# Side-chain replacements in a minibinder against a phage tail assembly protein

The target is a phage tail assembly protein.

Target sequence: MKKELMIKSGVTTMKTIDGESFNLTLNFRYLYELRNKNKEQYDKYFAVLENGIQELFDSTTILYTAYSCACLMEEKEIIPYEEFLEKLQPDSGLISKTAMELIRPKKK

Starting minibinder sequence: SEEIIRRLIRRFRELLEEVEDADPEEAEEIFDELFEIIIELDENGDEDDEEEIQEFYFIYVRIVRRIRRRFR

Predicted complex (target, then binder):
Amino acid sequence: MKKELMIKSGVTTMKTIDGESFNLTLNFRYLYELRNKNKEQYDKYFAVLENGIQELFDSTTILYTAYSCACLMEEKEIIPYEEFLEKLQPDSGLISKTAMELIRPKKK
Amino acid sequence: SEEIIRRLIRRFRELLEEVEDADPEEAEEIFDELFEIIIELDENGDEDDEEEIQEFYFIYVRIVRRIRRRFR
């Protein structure tokens, strides 16, 4: 009954201020799908990868991109970026650390 | 399979060479094919290949950046 080989990409979670959570992934299949559905968001993410993380906004761009990809994987609606930001914990260290870990995934 | 992975990597490298001489429209088509190869490498590779596949993605990011800047 268990599906041991269904998912190759890492999915991580990030708690929201209202006690829920966001699922986050940068799986290449869903990143490609995001580019097709919201090229503007993908291009912002790509620009961050080109230039490196310089500001907190770069980190939240990575997080929203990963959230959007996870929504696509789960067939959920993607909430607007501003609403996403309102739900994030106001902890810039956590935001930056999570974004960095997403773009440099660890071995299983 | 290992043969599929080797063919994908060979094609990836061939495209990296082709893009150096491409015009802007050809380059964008090549970028799309490079991305598709990365998806296929990721889906056909095993879980231990994750770091190697990430390296292909960073190569892709750098080549896209470099080639697009050339056309400015």

All structures here are predicted, and the binding outcomes are computed from them rather than measured.

## 1. D42→K

Binder D42, on helix 2, rests against target F28. The short version for D42→K: likely much worse binding in the prediction. The binder shifts, and K42 only grazes target F28 and R29. Hydrogen bonds form elsewhere, but binder F35 loses target L31 and Y42, and binder E36 loses its hydrogen bond to target Y32. A positive charge beside target R29 is plausibly repelled. The starting design remains the baseline.

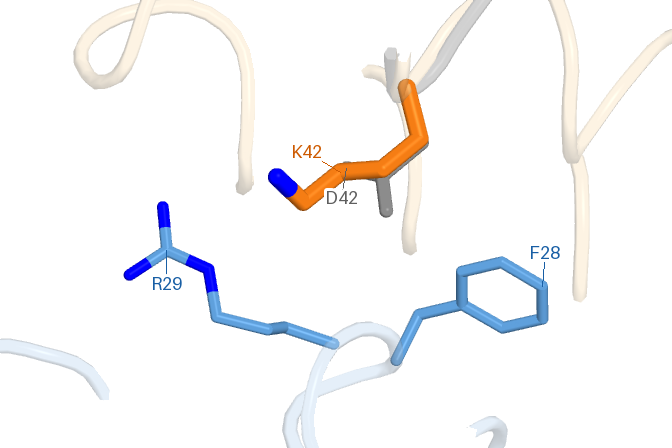
D42→K beside target F28 and R29, with the old binder laid onto the new pose (old side chain gray, new one orange, target residues blue). Throughout, dashed lines are the polar contacts of just the one model drawn; only those that persist from model to model count as bonds in the text.

## 2. Y60→M

Binder Y60, on helix 3, makes glancing contact with target R35, Y42 and F46. Predicted affinity following Y60→M turns out essentially unchanged. M60 has no steady target partner, while binder Y57 gains contact with target L31. The ring at position 60 appears dispensable, at least when a hydrophobic side chain takes its place. The baseline is retained.

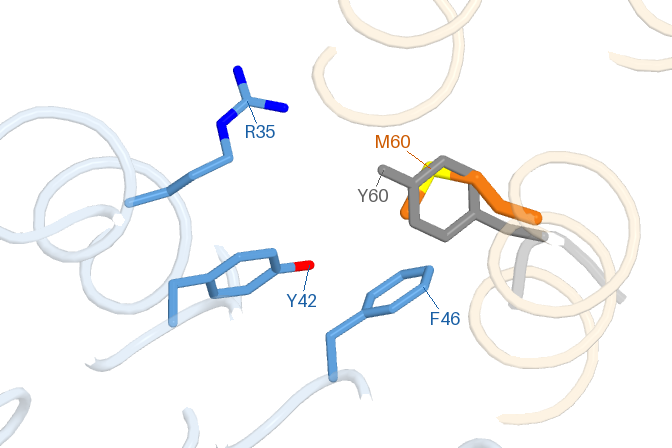
Y60→M with target R35, Y42 and F46.

## 3. D32→Q, Y60→Q and V61→M

Binder D32, on helix 2, forms a hydrogen bond with target Y32 and a salt bridge with target R35. Binder Y60 is peripheral, whereas its neighbour V61 sits against target F46, L49 and E50. If D32→Q, Y60→Q and V61→M are engineered into this binder, the target is predicted to find it a far looser partner. The candidate cannot be placed reliably, so its contacts are unknown. Loss of the salt bridge or crowding by methionine could contribute, but no replacement is isolated. None is kept.

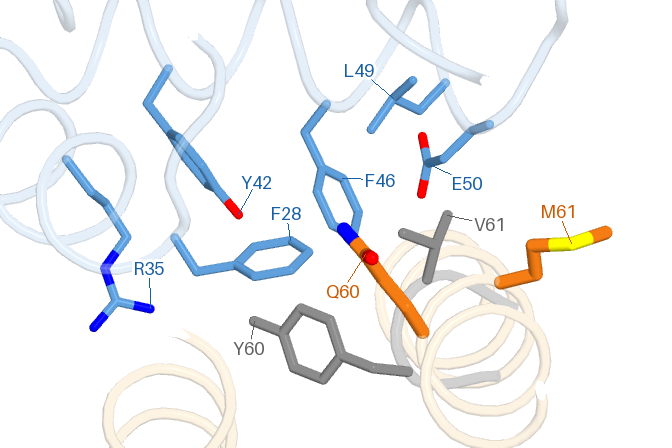
Y60→Q and V61→M laid onto the baseline pose, with target F28, R35, Y42, F46, L49 and E50.

## 4. E43→Y

Binder E43, on helix 2, forms a salt bridge with target R29. In short, E43→Y is expected to make binding much worse. Y43 finds no lasting contact with the target. A neutral ring cannot reproduce the charge pairing, which suggests that an acid facing R29 matters. The baseline keeps E43.

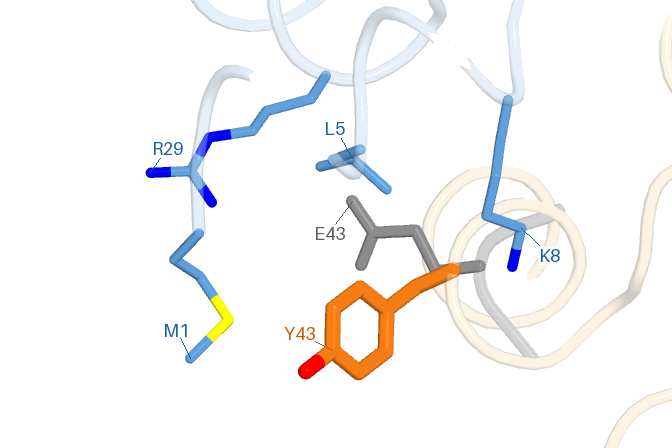
E43→Y with target M1, L5, K8 and R29.

## 5. F35→Y

Binder F35, on helix 2, nestles among target F28, L31, Y32 and Y42. Computed affinity following F35→Y turns out much lower. Y35 still meets target F28 and Y32 and hydrogen-bonds to the F28 backbone, but gives up L31 and Y42. Binder F58 gains target P105, while binder E36 loses its packing against target Y32 and binder Y57 its hydrogen bond to target Y42. The added hydroxyl probably forces a poorer fit in this largely nonpolar cluster. The baseline stands.

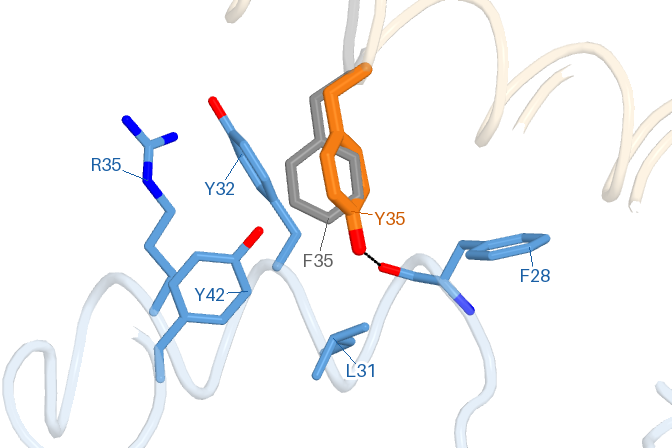
F35→Y among target F28, L31, Y32, R35 and Y42.

## 6. Y57→L, V64→I and R68→W

On helix 3, binder Y57 lies against target F28 and L49 and hydrogen-bonds to target Y42. Binder V64 contacts target F46, which binder R68 only brushes. With Y57→L, V64→I and R68→W built in, the target is expected to find the binder a much looser partner. No dependable binding arrangement emerges. Leucine lacks tyrosine's ring and hydroxyl, and the other two replacements add bulk near target F46, but these possible causes cannot be separated. All three are dropped.

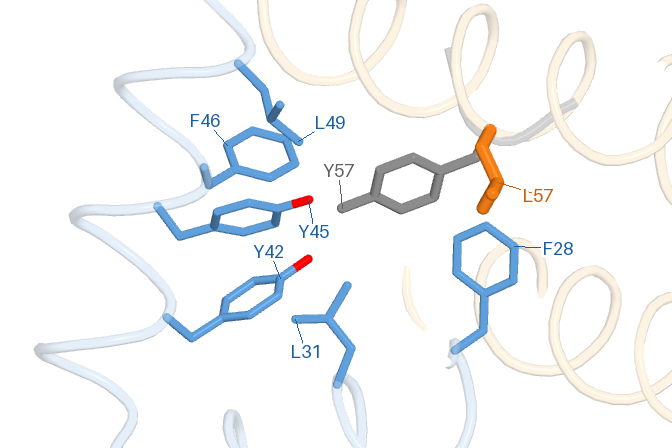
Y57→L laid onto the baseline pose, with target F28, L31, Y42, Y45, F46 and L49.

## 7. D42→N

Binder D42 holds a carboxylate next to the ring of target F28. The short version for D42→N: better predicted binding. N42 preserves that contact. Elsewhere, binder Q54 now touches target I103 and hydrogen-bonds to its backbone, and binder Y57 reaches target L31. A neutral amide may be easier to bury beside an aromatic ring than either charged aspartate or the lysine of candidate 1. This candidate becomes the baseline.

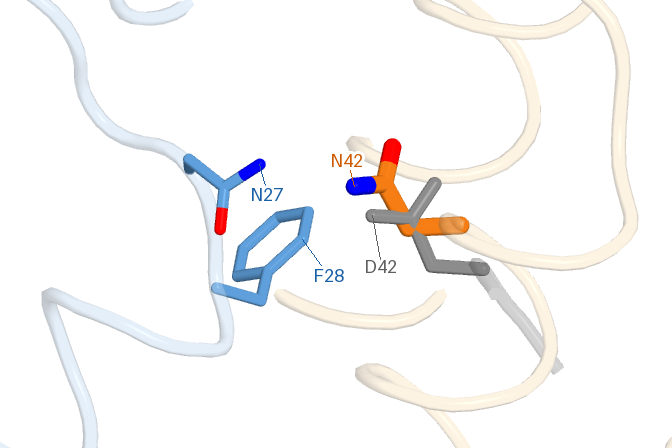
D42→N with target N27 and F28.

## 8. F58→D

In the new baseline, binder F58 on helix 3 leans on target L49 and R104. Modelled affinity following F58→D turns out far lower. D58 scarcely reaches R104, binder Q54 loses both interactions with target I103, and binder E50 parts from target P105. Although aspartate could in principle pair with arginine, the large nonpolar ring seems more useful for holding this end of the target. F58 is retained.

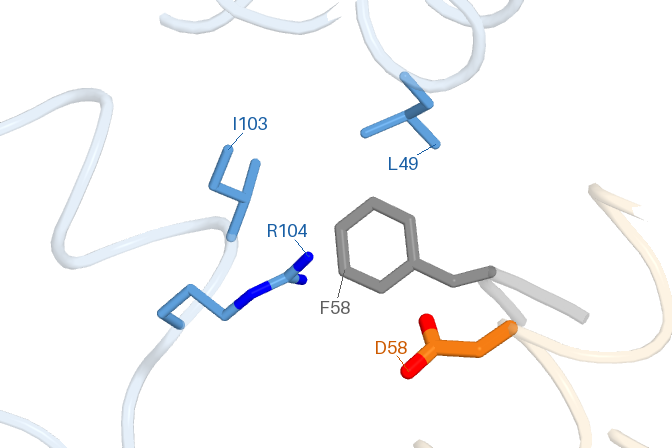
F58→D with target L49, I103 and R104.

## 9. E36→R, I39→V and E43→D

Along helix 2, binder E36 touches target Y32, binder I39 contacts target F28, R29 and Y32, and binder E43 pairs with R29. If E36→R, I39→V and E43→D are engineered in together, the target is predicted to find the binder a tighter partner.

All three positions keep their partners, including the salt bridge. Binder N42 gains a hydrogen bond to target N27, and binder Q54 trades its bond to the backbone of target I103 for bonds to the backbone of R104 and K106. Binder F35 loses target F28, and binder E50 loses target P105. The shorter side chains at 39 and 43 may let the helix settle more favorably, although no single replacement can be credited. All three enter the baseline.

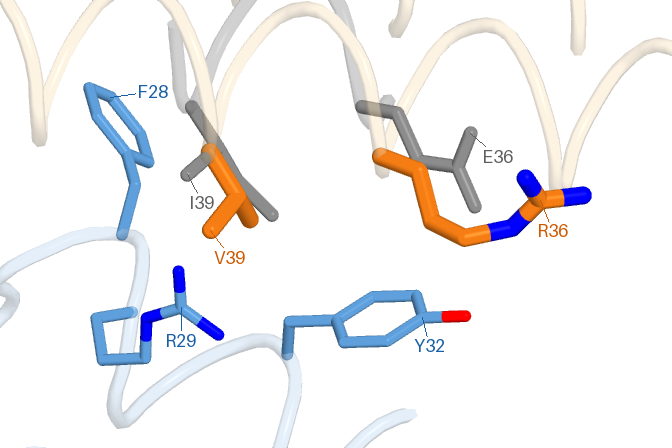
I39→V and E36→R with target F28, R29 and Y32.

## 10. R36→I

Binder R36 lies against target Y32. In brief, R36→I is predicted to bind worse. I36 still touches Y32, but binder D32 loses both its packing and its hydrogen bond with that tyrosine, and binder Q54 loses its bond to the backbone of target R104. A long, flexible, polar side chain may accommodate the neighbouring interactions better than a branched hydrophobic one. The baseline keeps R36.

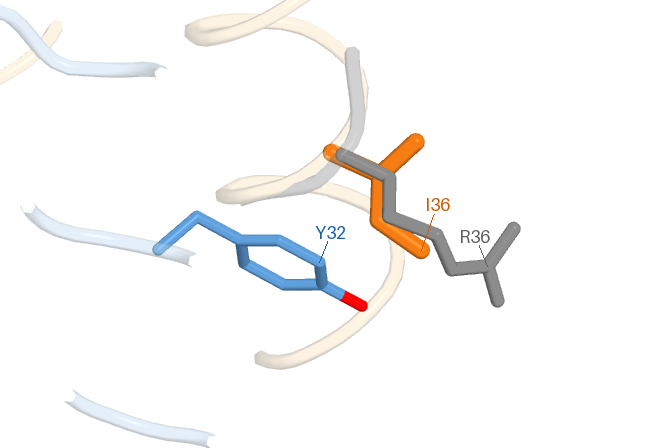
R36→I with target Y32.

## 11. R65→K

Binder R65, on helix 3, contacts target E50. Predicted affinity following R65→K turns out about the same. K65 exchanges that packing for a hydrogen bond to the backbone of target E50. Both side chains are long and positive, which probably makes them interchangeable beside this acidic residue. The replacement is not adopted.

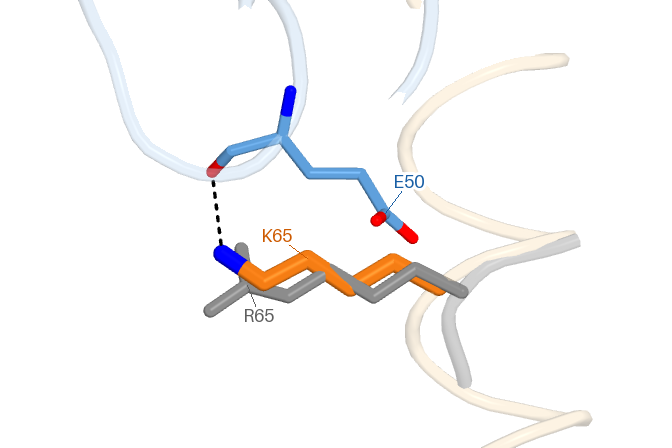
R65→K with target E50.

## 12. E51→K, Y60→R and R65→D

On helix 3, binder E51 sits against target K106 and K107, binder Y60 skims target Y42 and F46, and binder R65 meets target E50. Given E51→K, Y60→R and R65→D, the target is expected to find the binder a far looser partner. The placement is too uncertain for contacts to be read. Both charge reversals would bring like charges together, a plausible cause, but an effect of binder R60 cannot be excluded. The baseline is unchanged.

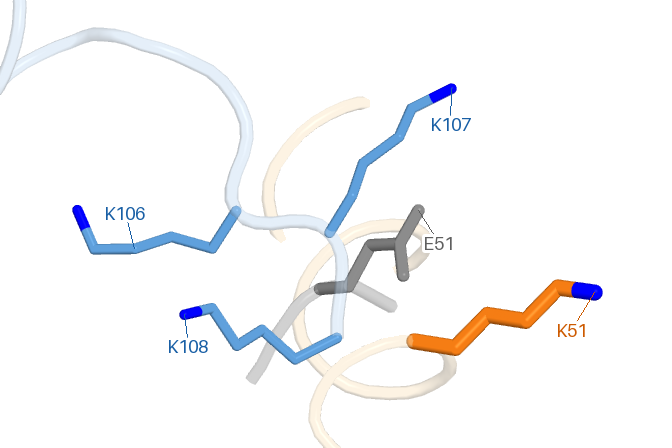
E51→K laid onto the baseline pose, with target K106, K107 and K108.

## 13. R36→L

This candidate returns to binder R36 and its contact with target Y32. The short version for R36→L: worse predicted binding. L36 maintains the contact, but binder D32 no longer packs against Y32, and binder Q54 loses its bonds to the backbone of target R104 and K106. Together with candidate 10, this suggests that nonpolar contact alone is insufficient, and that arginine's reach or polarity helps to position the binder. R36 stays.

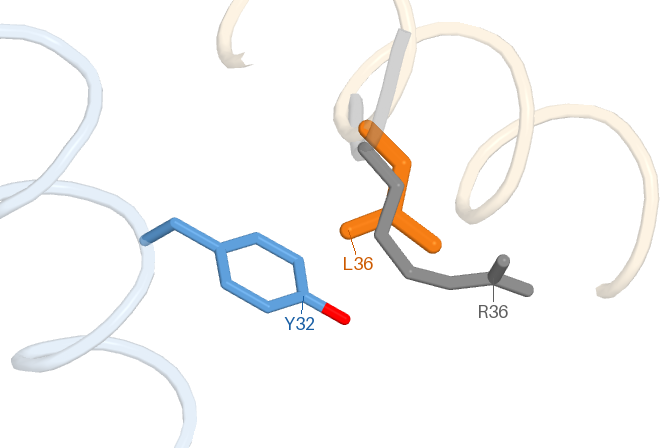
R36→L with target Y32.

## 14. N42→Q

Binder N42 hydrogen-bonds to target N27 and rests on target F28. Computed affinity following N42→Q turns out much the same. Q42 keeps both interactions and adds a bond to the F28 backbone, while binder F35 regains target F28. The extra contacts bring no evident benefit, so a neutral amide of either length seems sufficient. The baseline retains N42.

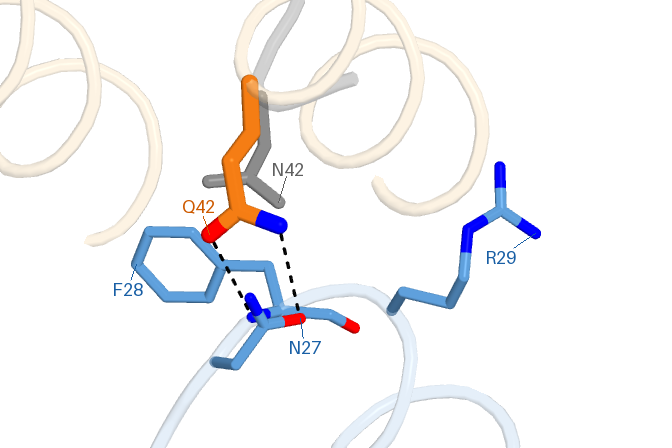
N42→Q with target N27, F28 and R29.

## 15. F35→L, E51→A and R65→K

Binder F35 contacts target L31, Y32, R35 and Y42, binder E51 adjoins target K106 and K107, and binder R65 touches target E50. If F35→L, E51→A and R65→K are introduced, the target is predicted to find the binder a roughly unchanged partner.

Binder L35 keeps only target Y32 and R35, binder A51 keeps target K106, and binder K65 adds a bond to the backbone of target E50. Binder Y60 and V61 gain packing with target F46 and E50, respectively, while binder D32 separates from target Y32. Gains and losses may cancel, so the individual replacements need not be neutral. The combination is not adopted.

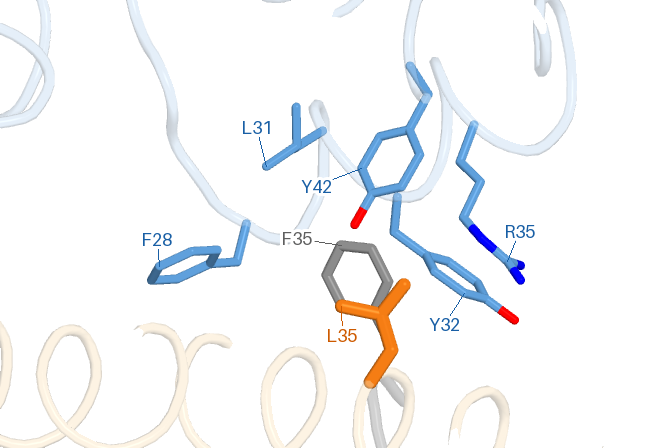
F35→L among target F28, L31, Y32, R35 and Y42.

## 16. E51→A

Binder E51, which lies against target K106 and K107, is here replaced alone. The short version for E51→A: binding is predicted to improve. A51 touches only K106, and no new contact explains the gain. Alanine may stabilize helix 3 or leave more room for the target's terminal loop. Since R65→K alone is neutral, the result also hints that F35→L offsets this benefit in candidate 15. E51→A is kept.

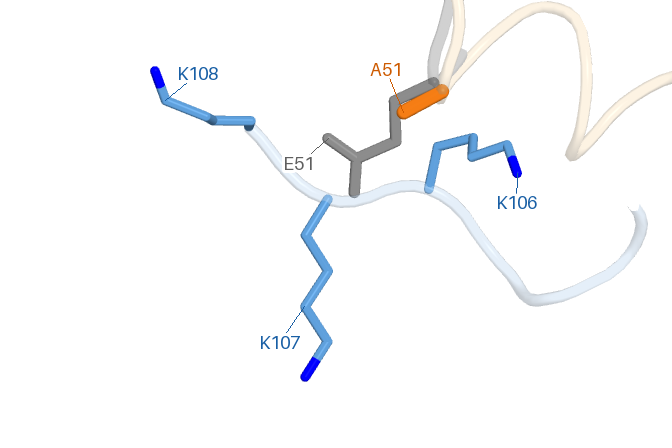
E51→A with target K106, K107 and K108.

## Final design and target preferences

Candidate 16 is the best design overall and is predicted to bind far better than the start, with a confidently modelled interface. It carries E36→R, I39→V, D42→N, E43→D and E51→A.

Final sequence: SEEIIRRLIRRFRELLEEVEDADPEEAEEIFDELFRIIVELNDNGDEDDEAEIQEFYFIYVRIVRRIRRRFR

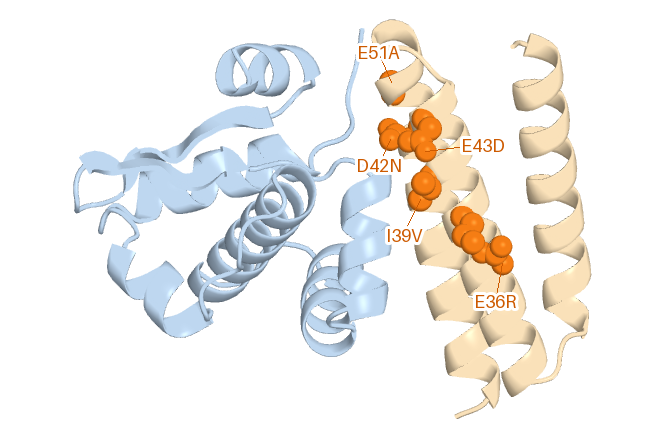
The final complex, with the target pale blue, the binder pale orange and side chains that differ from the start as orange spheres.

The predictions favor a hydrophobic core shared between two binder helices. On helix 2, F35, I38 and V39 cover the target patch around F28, L31 and Y32. On helix 3, Y57, V61 and V64 extend this coverage to target F46 and L49, with Y57 also hydrogen-bonding to target Y42. Binder F58 supplies a ring against target P105.

Around this core, they favor acids at binder 32 and 43, facing target R35 and R29, with binder E40 also pairing with R29. Binder position 36 prefers arginine to isoleucine or leucine, 42 suits a neutral amide, and 65 accepts arginine or lysine. Near the target's terminal loop, whose backbone is held by binder Q54, a small alanine is favored at 51.

The predictions argue against lysine at binder 42, tyrosine at 35 or 43, and aspartate at 58. Reversing the charges at 51 and 65, or altering D32, Y57 or V61, also appears risky, although that evidence comes only from combined replacements.